Client: The target is a DNA binding protein from unclassified Caudoviricetes.

Its sequence: MAQKHTPTKAGNNLNQMRIMAGHTQQSLADAAGVSQKTISAIETGRIPFPTIQTAFSLAQALDCEPDDFMEFTFKKKPKTSTKLSSLKKKLSK

The starting binder: MSKRKFLRFYRKYDRMLEEKIEDARQGNIPKQLFGLPPKTVEEALRILKDERRAARIFAERFLAQN

Consultant: Every structure and binding effect discussed here is computed, and none has been measured.

Client: The first step combines F9L, E19H and F34L. The binder's F9 sits against target I52, F56, P66, D67, M70 and F72. Its E19 touches target F74 and hydrogen-bonds to the K75 backbone, while its F34 covers target F49, P50 and T51.

Consultant: Predicted binding is much weaker, so the start remains the parent. The binder shifts: L9 loses target I52, P66 and F72, H19 keeps only F74, and L34 only F49. Smaller side chains probably cover less hydrophobic surface, though no single swap can be blamed.

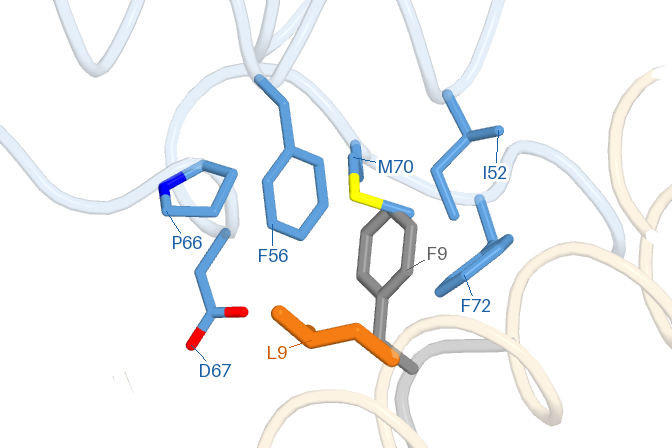
F9L beside target I52, F56, P66, D67, M70 and F72, with the old side chain gray, the new one orange and target residues blue. Each close-up shows one of several predicted models, with close polar atoms joined by dashes; some don't hold up in repeat predictions, and the text doesn't count them.

Client: What about K12R, I57R and F62W? In the first helix, K12 forms a salt bridge with target D67 and touches F72 and F74. In the second, I57 has no steady contact and F62 grazes target F56.

Consultant: This comes out ahead in the prediction and becomes the parent. R12 keeps the lysine's partners, and neither R57 nor W62 steadily touches the target, so the contacts don't explain the gain.

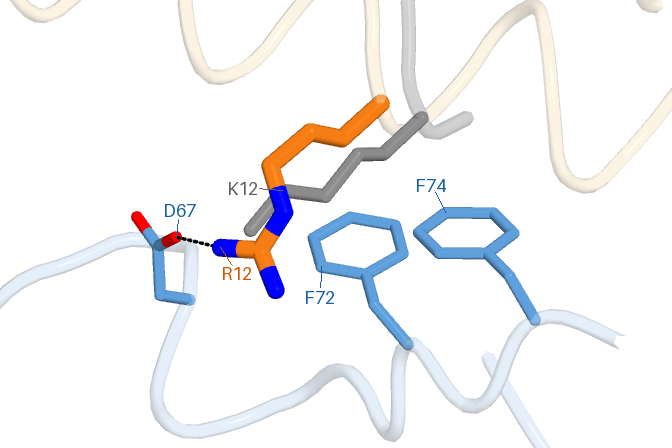
K12R with target D67, F72 and F74.

Client: Next are F6P and R12Q. F6 rests on target F56, and R12 has that bridge to D67.

Consultant: The pair is predicted to impair binding. P6 hardly reaches target F56, Q12 retains only F72, and the binder's K5 loses its salt bridge to target E65. Proline may disturb the helix, and neutral glutamine cannot replace a charge pair. Either could matter.

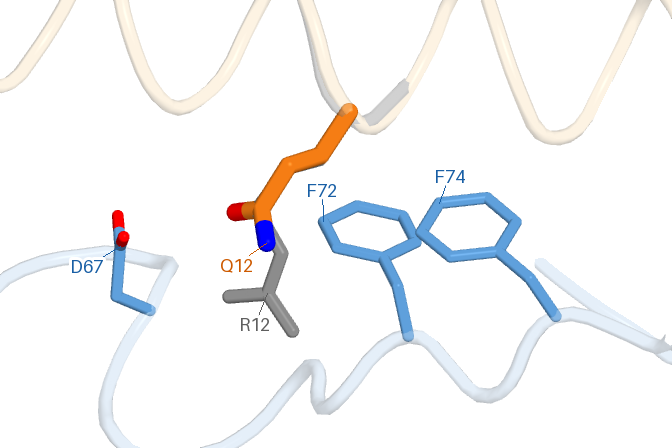
R12Q with target D67, F72 and F74, the old binder laid onto the new pose.

Client: And K20L, where the lysine lies against target F49?

Consultant: Predicted binding is about the same, and the parent stays. L20 also touches F49, suggesting that a hydrocarbon chain suffices there.

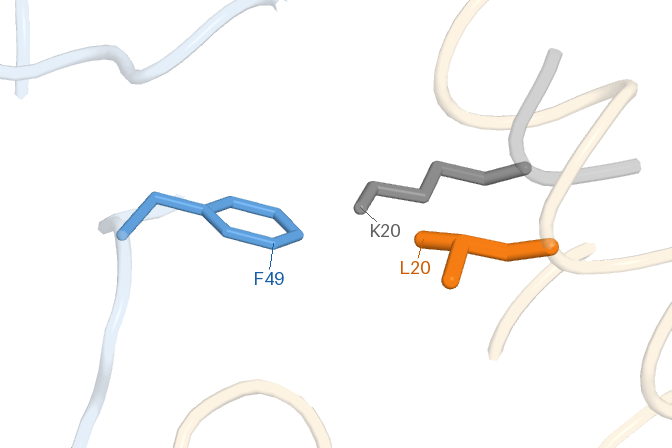
K20L with target F49.

Client: M16F changes a first-helix residue that touches target F49, M70, F72 and F74.

Consultant: The prediction is essentially level, so it isn't kept. F16 meets the same residues, and the binder's L33 now reaches target F49. An extra ring apparently adds little.

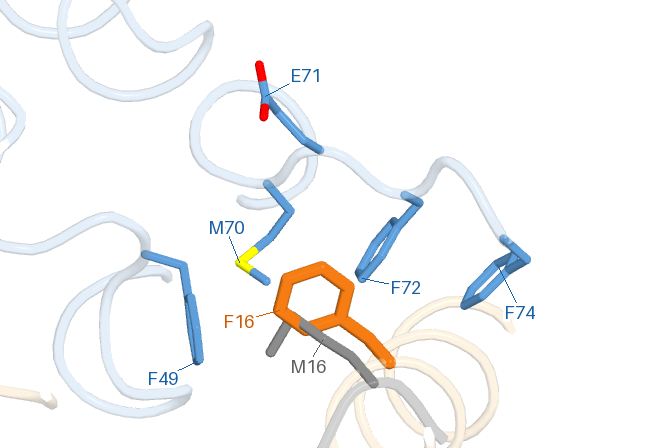
M16F with target F49, M70, E71, F72 and F74.

Client: How does D14Y fare? D14 has no steady partner on the target.

Consultant: The predicted effect is neutral, leaving the parent in place. Y14 finds no lasting partner either, which probably explains why.

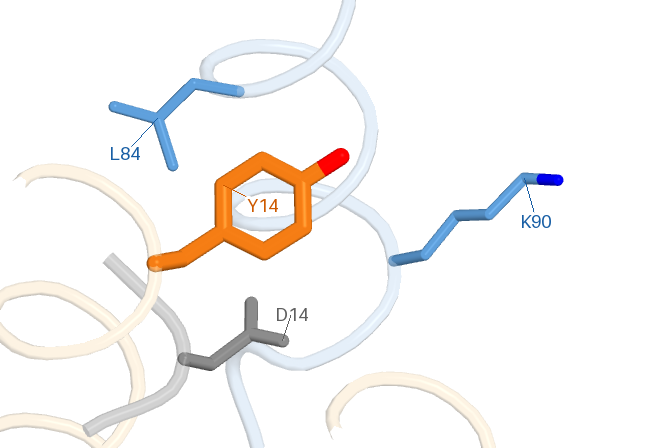
D14Y with target L84 and K90.

Client: Take K20H, F34H and A55K together. K20 touches target F49, the loop residue F34 spans target F49, P50 and T51, and A55 sits against target I52.

Consultant: That design is far less likely to bind, by the model. H20 and K55 keep their neighbors, but H34 holds only target T51. A polar ring may cover this patch poorly, and lysine may be unwelcome beside hydrophobic I52. The step can't separate those effects.

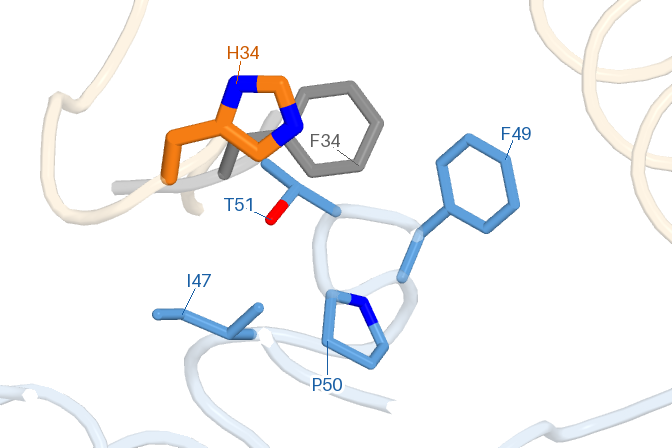
F34H with target I47, F49, P50 and T51.

Client: Now R12K, M16L and E19D. R12 bridges to target D67, M16 lies among target F49, M70, F72 and F74, and E19 contacts target F74 and the K75 backbone.

Consultant: There is no clear change in predicted binding, and the parent stands. K12 keeps the bridge, L16 retains target F49 and F72, and the shorter D19 only skims the target. Either positive residue seems workable at 12, and E19's hydrogen bond looks dispensable.

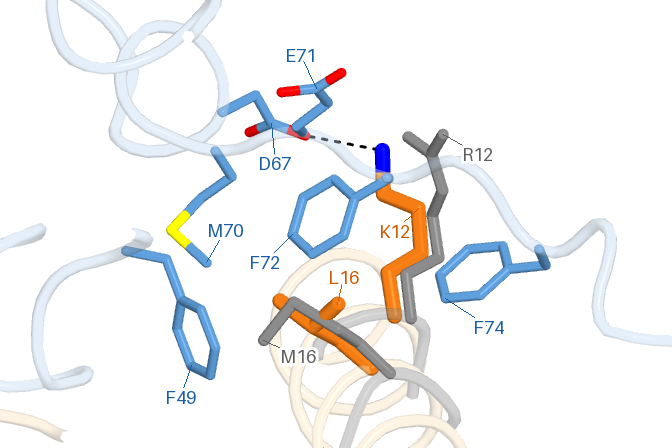
M16L and R12K with target F49, D67, M70, E71, F72 and F74.

Client: What happens with E19F and Q32T? E19 has those same contacts, and Q32, in the loop, brushes target R46 and P48.

Consultant: Predicted binding is stronger, and both swaps carry forward. F19 lies against target F74 without the old hydrogen bond, while T32 gains one to the target's R46 backbone. Ring-to-ring contact, a better anchored loop or both could be responsible.

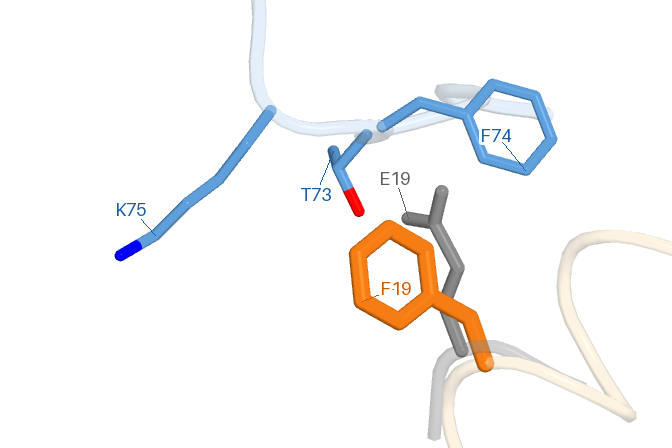
E19F with target T73, F74 and K75.

Client: F34I alone, then, replacing the ring over target F49, P50 and T51?

Consultant: It falls far behind in the prediction. I34 reaches only F49. This swap isolates the position, and suggests that being hydrophobic isn't enough: the broad ring is probably needed to span the patch.

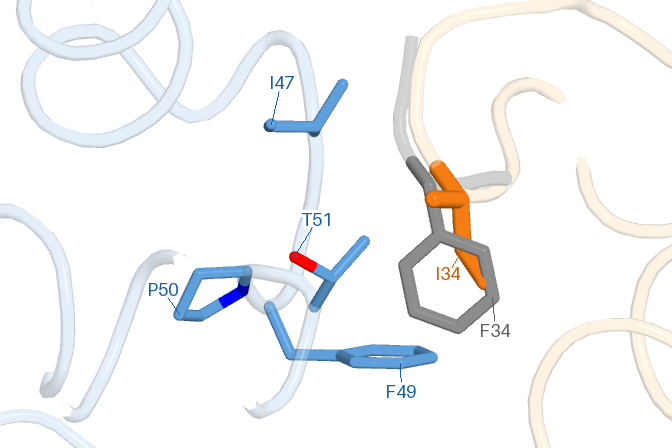
F34I with target I47, F49, P50 and T51.

Client: M1T alters the binder's first residue, which lies on target F56 and P66.

Consultant: The predicted effect is negative. T1 makes no steady contact, so methionine's long nonpolar chain seems useful even at the terminus.

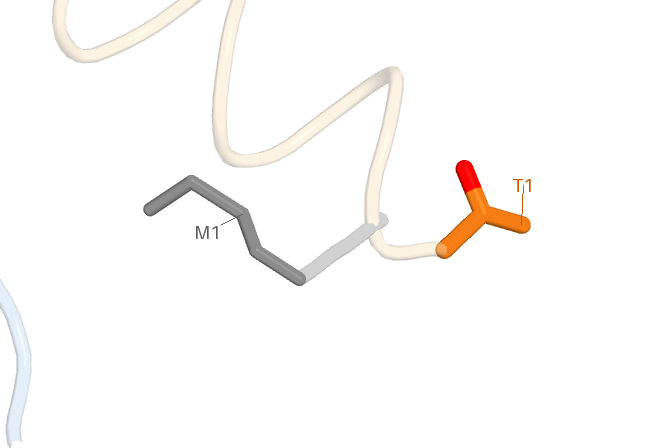
M1T with the old binder laid onto the new pose and no target residue close enough to be drawn.

Client: How about M16E? In this parent, M16 touches target F49, F72 and F74.

Consultant: It is predicted to improve binding and becomes the parent. E16 still lies against target F49 and F72, and hydrogen-bonds to both the side chain and backbone of T73. The binder's R12 also regains its bridge to target D67 and bonds to the F74 backbone. Glutamate's stem likely preserves packing while its tip makes bonds that methionine, phenylalanine and leucine cannot.

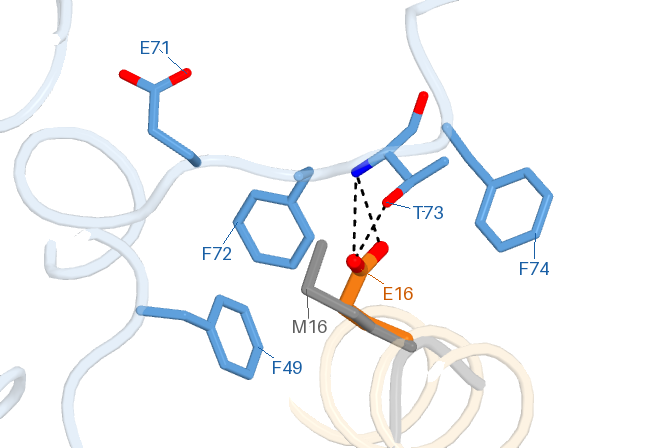
M16E with target F49, E71, F72, T73 and F74.

Client: Consider Y10K, G35A and F58V. Y10 grazes target I52, G35 grazes target I47, and F58, in the second helix, rests on target I52, Q53 and F56.

Consultant: The predicted effect is strongly negative. K10 and A35 remain marginal, V58 loses target Q53, and the binder's T32 loses its bond to target R46. Valine may underfill the site, or replacing glycine may strain the loop, but neither is isolated.

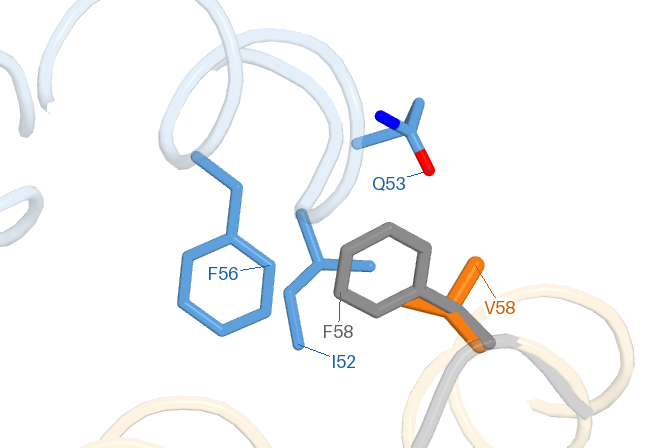
F58V with target I52, Q53 and F56.

Client: And E16L with F34K? E16 bonds to target T73, and F34 covers target F49, P50 and T51.

Consultant: Predicted binding is much weaker. L16 touches target F49, F72 and F74 but gives up the T73 bonds, and K34 has no steady contact. Since leucine was tolerated in place of methionine earlier, I suspect the missing ring accounts for much of the drop.

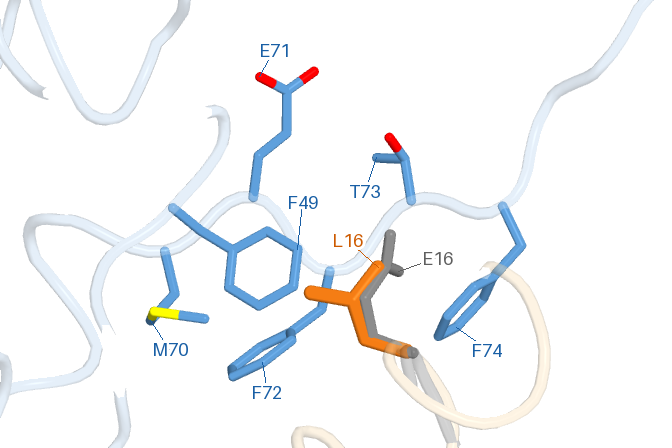
E16L with target F49, M70, E71, F72, T73 and F74, the old binder laid onto the new pose.

Client: Next, E16A and E51M. Alongside E16's bonds to target T73, the binder's E51 touches target T51 and hydrogen-bonds to the I52 backbone.

Consultant: These come out behind in the prediction. A16 sits by the target's aromatic rings, M51 makes only glancing contact, and the binder's R12 loses its bridge to target D67. Both glutamates' hydrogen bonds disappear, a plausible cost that can't be divided between them.

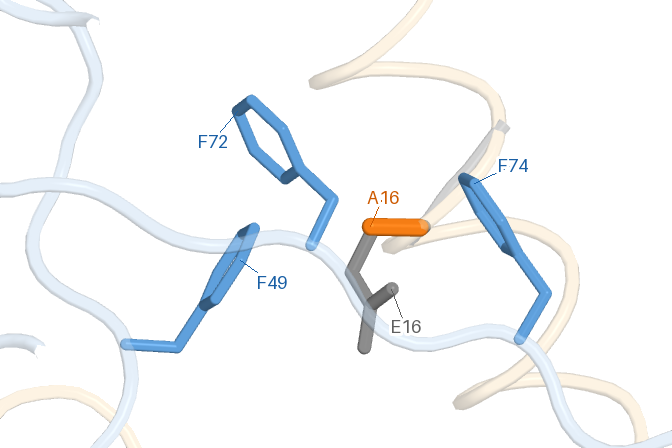
E16A with target F49, F72 and F74, the old binder laid onto the new pose.

Client: What does F9L do by itself? F9 now touches target I52, F56, P66, D67 and M70.

Consultant: The design is about as likely to bind, by the model, and the parent is retained. L9 keeps target F56, P66 and D67, apparently enough. That points toward F34L in the first step's decline, although the parent was different then.

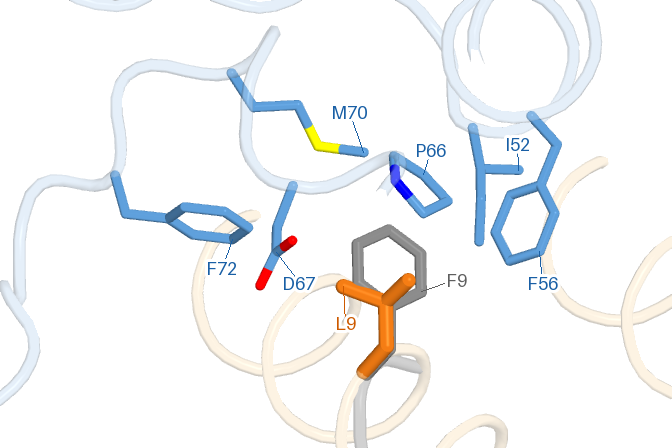
F9L with target I52, F56, P66, D67, M70 and F72.

Client: Then F19N and E51T. F19 lies on target T73 and F74, and the binder's E51 bonds to the target's I52 backbone.

Consultant: Together they are predicted to impair binding severely. Neither N19 nor the binder's new T51 holds a steady contact. Both are probably too short, and their shares of the loss are unknown.

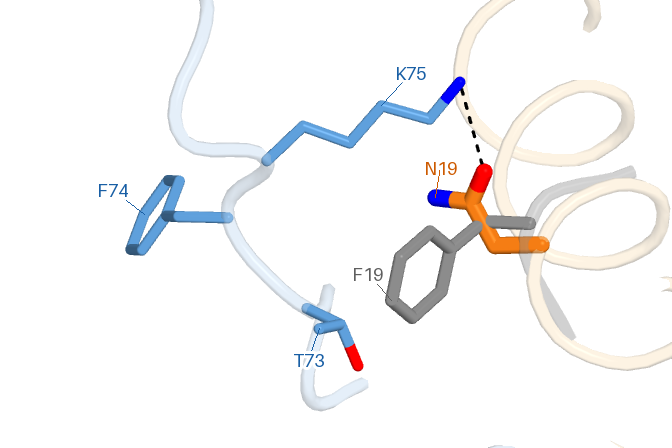
F19N with target T73, F74 and K75.

Client: What of P37E, at a loop position with no steady target contact?

Consultant: Predicted binding is effectively unchanged, so it isn't adopted. E37 forms a salt bridge with target R46, but water may compete with a charge pair at the interface's edge.

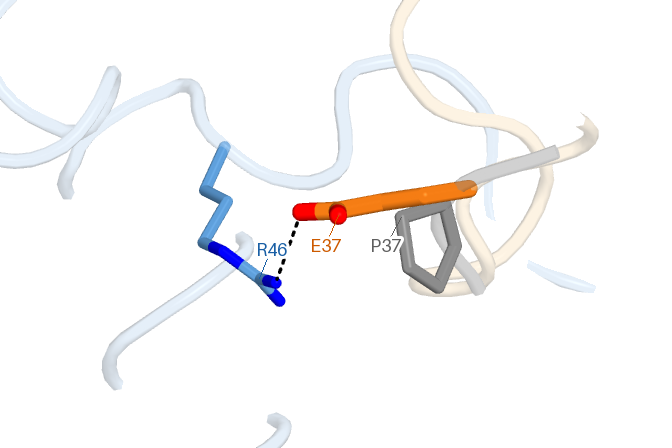
P37E with target R46.

Client: Which design is best overall?

Consultant: The parent carrying K12R, M16E, E19F, Q32T, I57R and F62W. It comes out far ahead of the start in the prediction, with a confidently modelled interface.

Its sequence: MSKRKFLRFYRRYDRELEFKIEDARQGNIPKTLFGLPPKTVEEALRILKDERRAARRFAERWLAQN

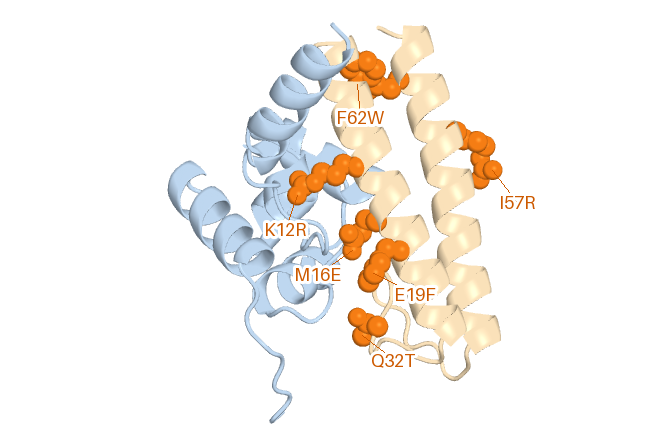
The whole final complex, with the target pale blue, the binder pale orange and side chains that differ from the start as orange spheres.

Client: So what does this target want from a binder?

Consultant: The predictions favor hydrophobic coverage with well-placed hydrogen bonds. Phenylalanine at binder position 34, over target F49, P50 and T51, is the clearest preference. Around target I52 and F56, they favor keeping the binder's M1 and having phenylalanine or leucine at 9. Binder F6, Y13, A55 and F58 also line that surface, though none was changed alone.

Glutamate is favored at binder position 16, bonding to target T73. Combined swaps give less certain support to arginine or lysine at 12 for target D67, phenylalanine at 19 for target F74, threonine at 32 for the target's R46 backbone, and glutamate at 51 for its I52 backbone.

The predictions argue against smaller or polar replacements for binder F34, shortening M1 and, more tentatively, placing proline in the first helix or removing the glutamates at 16 and 51. The single swaps at binder positions 14, 20 and 37 offer no predicted gain, even when one adds a salt bridge.